Tuning a minibinder against the thioester hydrolase YbgC

The target is the acyl-CoA thioester hydrolase YbgC from Moraxella: MPNSKPIFQKNYKVYINHTDAGGIVYHANHLTFFENCRRDWLTTLGYDGYFFDLSADNHNPQSSHHAAVHFVVSHATLDYHTPLFVDDELCVTVDSYQLRPASLIIQQSIYRPNQEKAATLGMITLACVQNDGNKIRPYRLPAAFVHALQSTHANQHQGD

The starting design is a minibinder of 64 residues: MRLKIELEINFIPDKDGDVEYYKIMAKVEDEKGDEWVWAANTYNPEPLEILKEKAEELAEEALS

Computed backbone of the complex, before any changes:
Amino acid sequence: MPNSKPIFQKNYKVYINHTDAGGIVYHANHLTFFENCRRDWLTTLGYDGYFFDLSADNHNPQSSHHAAVHFVVSHATLDYHTPLFVDDELCVTVDSYQLRPASLIIQQSIYRPNQEKAATLGMITLACVQNDGNKIRPYRLPAAFVHALQSTHANQHQGD
Amino acid sequence: MRLKIELEINFIPDKDGDVEYYKIMAKVEDEKGDEWVWAANTYNPEPLEILKEKAEELAEEALS
């Protein structure tokens, strides 16, 4: 369990398809748990995963290539301290974030049941991009998204 | 035991500011500080999936 209050947390069960033959989660699937957690977090803010429609393109609703704004991972650092095992019920967290003009840096942790220390720590940099189906380019974080994040931050400081 | 993995995806733009290709790197460091590194340029639209695969290969080597 986290030693401090995270911005968001959710439990995820490890299934056998996450693991090698010995029931140990592949290193890459720690990233899967982090991604699932931050997508669930963004949903609570009114954003469905990484894809959001900013109403910037209302003129062609029949197009299969809306100009969509979403995140892609541009950097990740993960510290693996202890393994995760099949049938574990993990607590995955969003611990902190930093905003940049076109990116979001998120610190996340994974805890095994009844453990005070995180099994895995992650620092994930998400680049904000515009994607029209053919080309991807950097895109500024939408003001509505920034305001949604600031509202959660203000609420967390209220009790100091 | 303890292992550190770093994944990096650099977006290389064309003259118009659209991404042309990716410069990617995966690095694994064990608790002794020994490092295993893989790097490439790729036009693949899913560079993170490449890095996940390579990082697992490096991690297996580091733990062997």

Nothing here rests on measurement; every structure and every outcome is a computed prediction.

The site centres on a target strand running from Val72 to Tyr80, which the binder's first strand joins through backbone hydrogen bonds. The binder's helix lies against target Tyr26, His27, Ala28 and Leu31, and a binder loop reaches target Lys135, Ile136 and Arg137. Each candidate is made by mutating the incumbent, the best binder so far, and is compared with it.

If we swap in Lys52→Trp, does the binder hold the target any differently? Yes, its predicted hold is far weaker. Lys52, on the helix, rests against target Ala28 and Leu31, whereas tryptophan finds no steady partner. The binder shifts, and its Leu3, Leu48 and Glu56 also lose contacts. The rigid ring probably cannot fit where the flexible lysine lies.

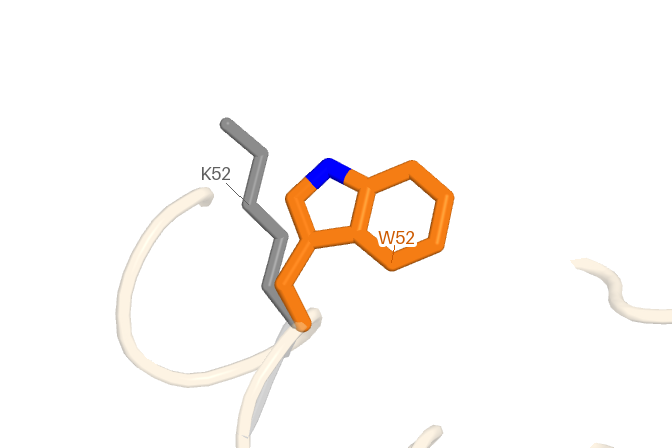
Lys52→Trp, with the old binder laid onto the new pose, the old side chain gray and the new one orange; target residues, blue when drawn, are too distant to appear. In every panel, a dashed line is a polar contact in that particular model; the description keeps to bonds found in a majority of the models.

Does Leu7→Ala + Leu48→Phe weaken or strengthen the grip? It greatly weakens the predicted grip. Leu7, in the first strand, pairs with the backbone of target Ala76, and Leu48, on the helix, touches target Val73. The candidate sits differently, with neither position in steady contact. We cannot tell which mutation is responsible.

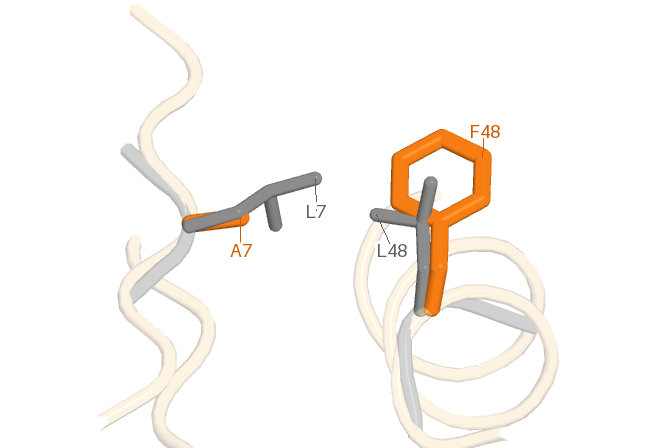
Leu7→Ala + Leu48→Phe, with the old binder laid onto the new pose and no target residue near enough to draw.

What happens to binding with Phe11→Pro + Asn44→Ser? It likely drops sharply, and the binder can no longer be placed with confidence. Phe11, in the first strand, lies against target Val72, Ser74 and Ala127, while loop residue Asn44 has no steady contact. Proline removes the aromatic ring and suits strands poorly, so it is the likelier cause, though it is not tested alone.

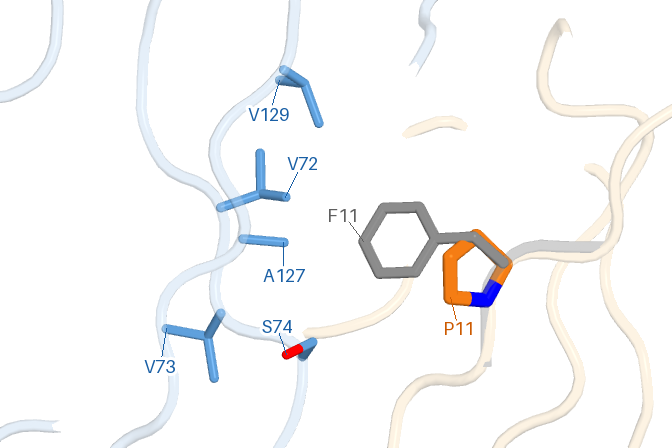
Phe11→Pro, laid onto the earlier pose beside target Val72, Val73, Ser74, Ala127 and Val129.

Does the binder hold on any differently with Leu7→Lys + Asp16→Ala? Not really; predicted binding is about the same, and the incumbent stays. The pose changes, however. Position 7 loses its backbone bond to target Ala76, and loop position 16 trades a backbone hydrogen bond to target Arg137 for contact with target Lys5. Similar outcomes can hide different arrangements.

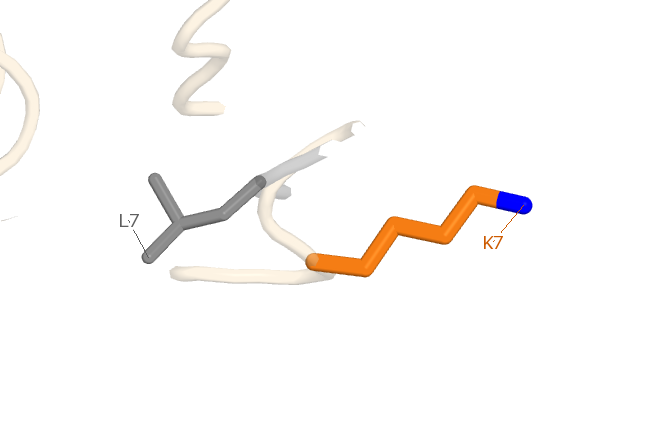
Leu7→Lys, with the old binder laid onto the new pose and no target residue in range.

Is the grip weaker or stronger with Ile5→Phe + Glu56→Met? It is computed to be much weaker. At strand position 5, phenylalanine keeps the contacts with target His27 and Tyr80 and the backbone bond to Leu78, which it now also leans on. On the helix, Glu56 hydrogen-bonds to target His27 and to the backbone of His27 and Ala28, whereas methionine merely touches Tyr26 and Ala28. The lost bonds are a plausible cause, although the pair leaves this open.

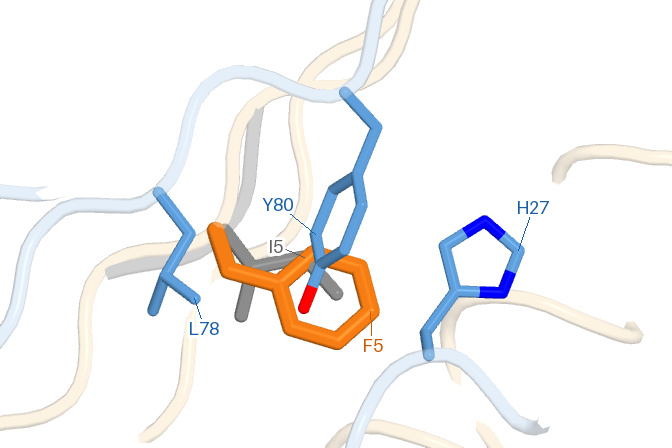
Ile5→Phe beside target His27, Leu78 and Tyr80.

What becomes of binding with Pro13→Phe + Lys23→Ala? It likely goes up, and this candidate becomes the incumbent. Pro13, in the first strand, has no steady contact, but phenylalanine reaches target Pro138, and aromatic rings often stack well on proline. Position 23, in the second strand, has no lasting contact in either form. The new ring contact may explain the gain, but neither mutation is isolated.

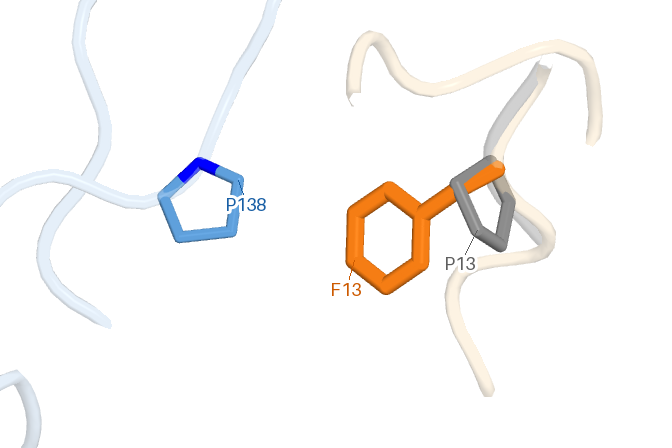
Pro13→Phe beside target Pro138.

If we introduce Glu56→Phe, does the hold change? Yes, the binder is predicted to lose much of its hold, and no reliable pose emerges. Phenylalanine cannot replace the glutamate's hydrogen bonds to target His27 and Ala28. This single mutation, read alongside the earlier methionine, suggests that the spot needs a hydrogen-bond acceptor more than hydrophobic bulk.

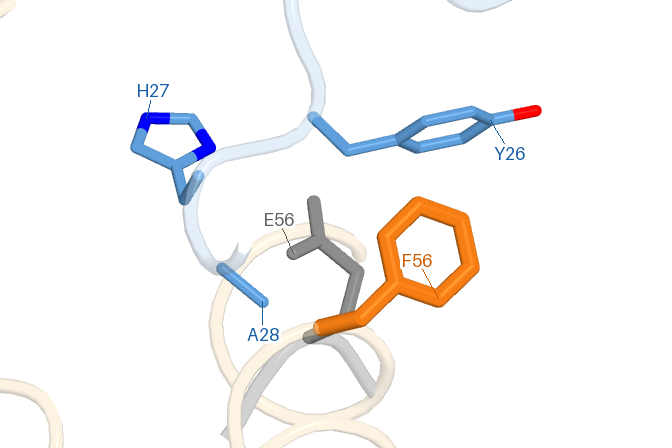
Glu56→Phe with target Tyr26, His27 and Ala28.

Does Lys15→Glu + Met25→Gln loosen or tighten the grip? It tightens the modelled grip, and both mutations are carried forward. Neither loop position 15 nor second-strand position 25 steadily touches the target, before or after. Elsewhere, binder Met1 gains contact with target Asp79 and His81, and binder Arg2 leaves His81 and bonds to the backbone of target Tyr80. The contacts do not reveal how the mutations bring this about.

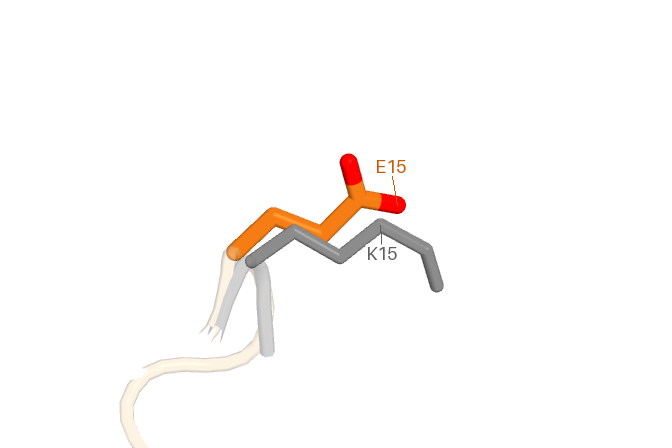
Lys15→Glu, with no target residue close enough to show.

What does Glu8→Arg do to binding? It likely raises it, giving a new incumbent. In the first strand, glutamate only rests against target His75, while arginine keeps that contact and adds a hydrogen bond. Its long reach and donor groups probably suit this histidine. The gain comes even though the contacts just acquired by binder Met1 and Arg2 disappear.

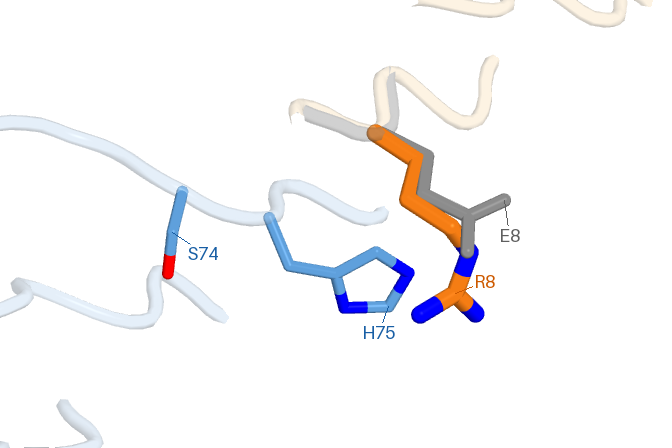
Glu8→Arg beside target Ser74 and His75.

With Leu48→Tyr, does the binder hold on any differently? Not really; the predicted hold is much as before, and leucine stays. Tyrosine keeps the helix's contact with target Val73 and extends to Leu31, while binder Ile5 gains contact with target Leu78. There seems to be room for a ring here, but no clear reward.

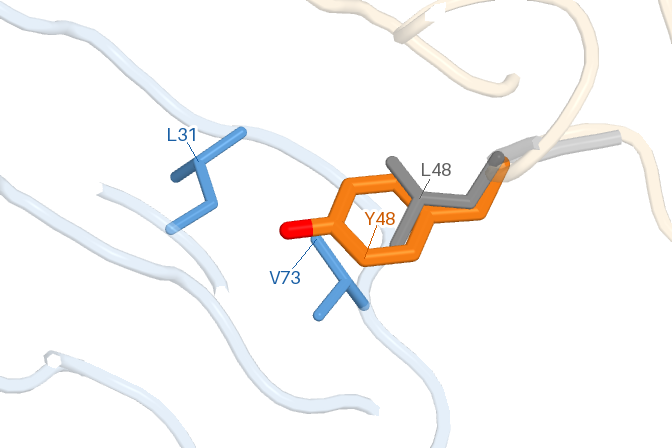
Leu48→Tyr with target Leu31 and Val73.

Does Glu6→Leu + Phe11→Asn weaken or strengthen the grip? It is predicted to weaken it severely. Glu6 hydrogen-bonds to target His75, and in the incumbent Phe11 lies against target Ala127 and Val129. Neither replacement keeps a steady contact, and the binder sits differently. A nonpolar residue at a polar spot and a polar residue at a hydrophobic one could each contribute.

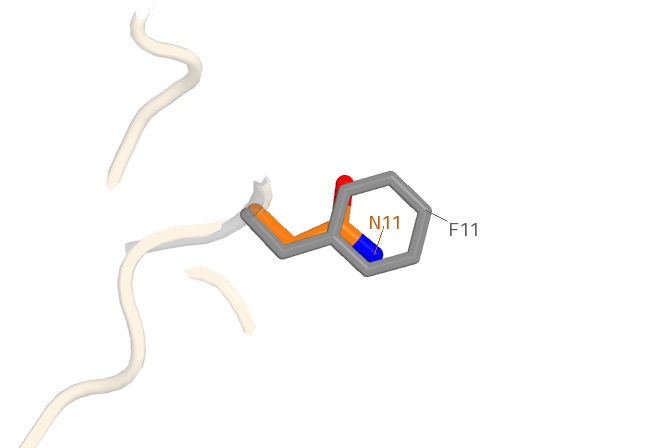
Phe11→Asn, with the old binder laid onto the new pose and no target residue nearby.

What happens to binding with Phe13→Tyr + Trp36→Tyr? It likely stays put, so neither mutation is kept. Tyr13 meets target Pro138 as phenylalanine does, which suggests that the ring matters and the hydroxyl adds little. Position 36, in the third strand, makes no steady target contact either way.

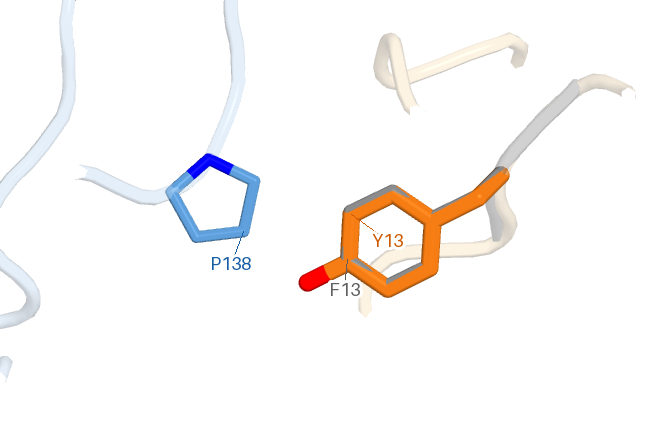
Phe13→Tyr beside target Pro138.

If we swap in Met1→Ile, is the hold any different? Not appreciably, by prediction, and the incumbent stands. Methionine only grazes target Tyr80, while isoleucine settles against Asp79 and His81. Contacts at a chain end may be too mobile to count for much.

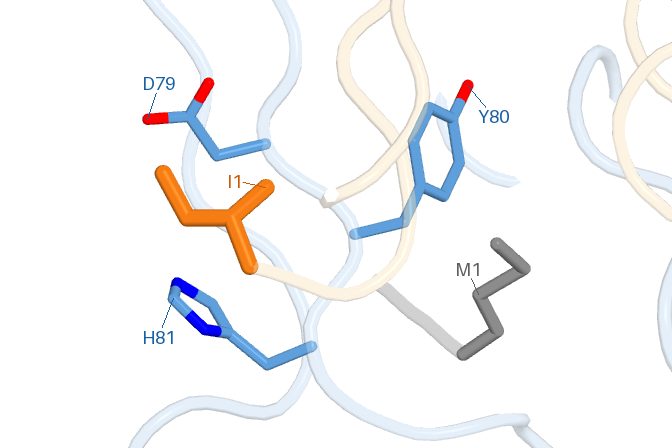
Met1→Ile near target Asp79, Tyr80 and His81, with the old binder laid onto the new pose.

Does Tyr22→Asn loosen or tighten the grip? Neither; the computed grip is essentially unchanged, and tyrosine stays. This second-strand residue just brushes target Ile136, and asparagine has no steady contact, so there is apparently little to lose.

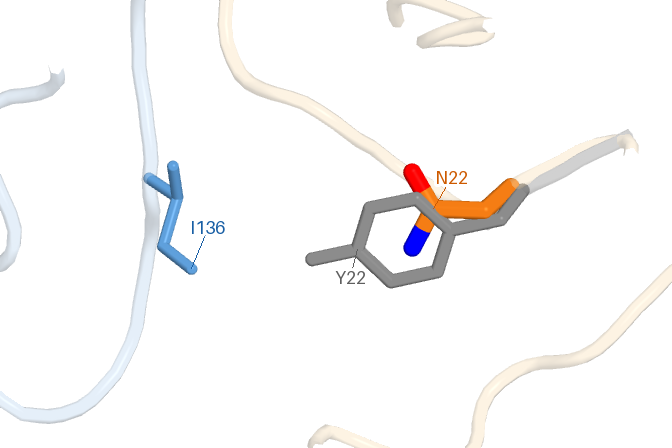
Tyr22→Asn near target Ile136.

How does binding respond to Asp18→Trp? It likely stays level, and the mutation is not kept. In the loop, Asp18 touches target Lys135 and forms a salt bridge with Arg137. Tryptophan spreads over target Gln130, Asp132, Lys135, Ile136 and Arg137, and binder Tyr22 closes on Ile136. But the salt bridge goes, as does binder Asp16's backbone bond to Arg137, so gains and losses may cancel.

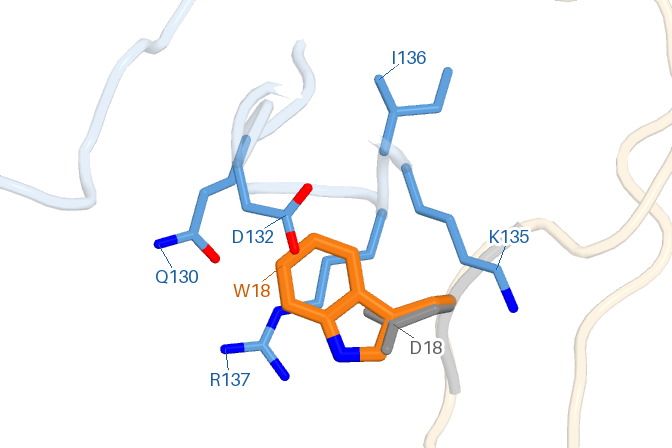
Asp18→Trp among target Gln130, Asp132, Lys135, Ile136 and Arg137.

Does Ile9→Tyr change the binder's hold? Yes, the expected hold is far weaker. Tyrosine keeps the strand's contact and backbone bond with target Ser74 and also reaches Val72. However, binder Arg8 loses its hydrogen bond to target His75, Phe11 leaves target Ala127, and Lys4 moves from target Asp79 to Thr77. The larger side chain seems to disturb the fit along the strand.

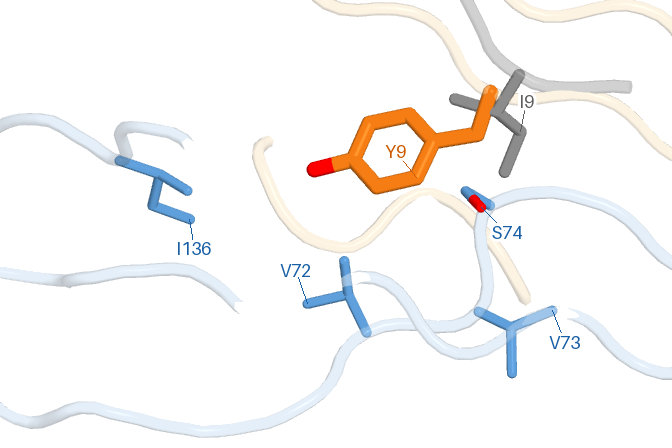
Ile9→Tyr with target Val72, Val73, Ser74 and Ile136.

Is the grip weaker or stronger with Val19→Trp + Leu48→Tyr? It is predicted to be weaker. At loop position 19, tryptophan still touches target Ile136 but loses valine's backbone bond to it, while Tyr48 stays on target Val73. Binder Phe11 trades target Ala127 for Ile136, Asp16 loses its bond to target Arg137, and Lys52 leaves target Ala28. Since Leu48→Tyr alone changes little, suspicion falls on Trp19, by itself or in combination.

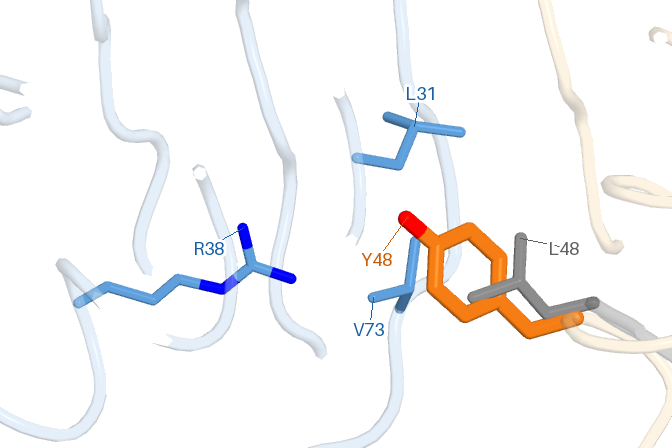
Leu48→Tyr with target Leu31, Arg38 and Val73.

What happens to binding with Lys4→Tyr? It likely goes down. Lys4, in the first strand, lies against target Asp79, whereas tyrosine touches target Thr77, as binder Glu6 now does too. Removing a positive charge beside the aspartate may be the cost, though the lysine shows no salt bridge.

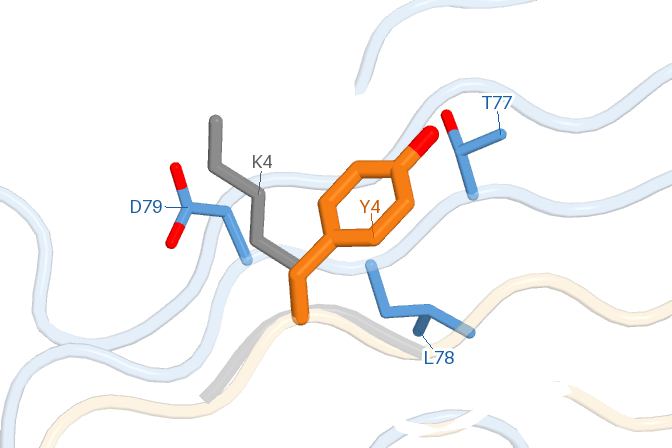
Lys4→Tyr beside target Thr77, Leu78 and Asp79.

The best design overall carries Glu8→Arg + Pro13→Phe + Lys15→Glu + Lys23→Ala + Met25→Gln. It is predicted to bind far better than the start, with a confidently modelled interface. Its sequence is: MRLKIELRINFIFDEDGDVEYYAIQAKVEDEKGDEWVWAANTYNPEPLEILKEKAEELAEEALS

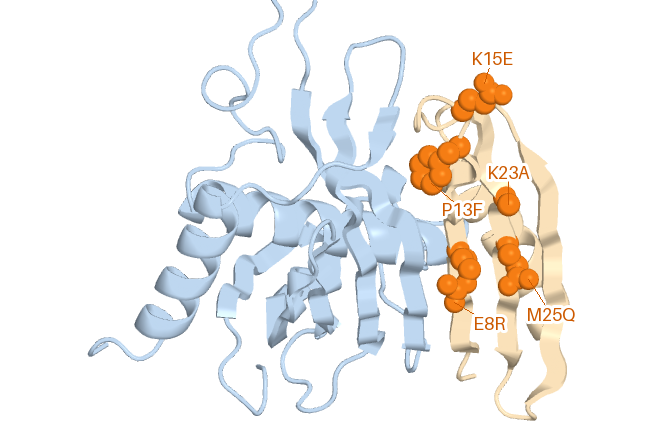
The whole final complex, with the target pale blue, the binder pale orange and the side chains that differ from the start as orange spheres.

The predictions favor a binder strand that pairs with the target's, with the backbones of binder positions 3, 5, 7 and 9 bonded to target Tyr80, Leu78, Ala76 and Ser74. Along it they favor lysine at 4 beside target Asp79, glutamate at 6 and arginine at 8 bonded to target His75, and isoleucine over tyrosine at 9. They also favor phenylalanine at 11 against target Ala127 and Val129, and an aromatic ring at 13 on target Pro138, although the evidence for positions 6, 11 and 13 comes only from paired mutations.

On the binder's helix, the predictions favor Glu56 bonded to target His27 and Ala28, and slender Lys52 against target Ala28 and Leu31. In the loop they favor compact Val19, paired with target Ile136. Binder positions 1, 18, 22 and 48 each tolerate a substitution without a clear gain. The changes to avoid are nonpolar residues at 56, large rings at 4, 9, 52 and probably 19, and probably any loss of the ring at 11.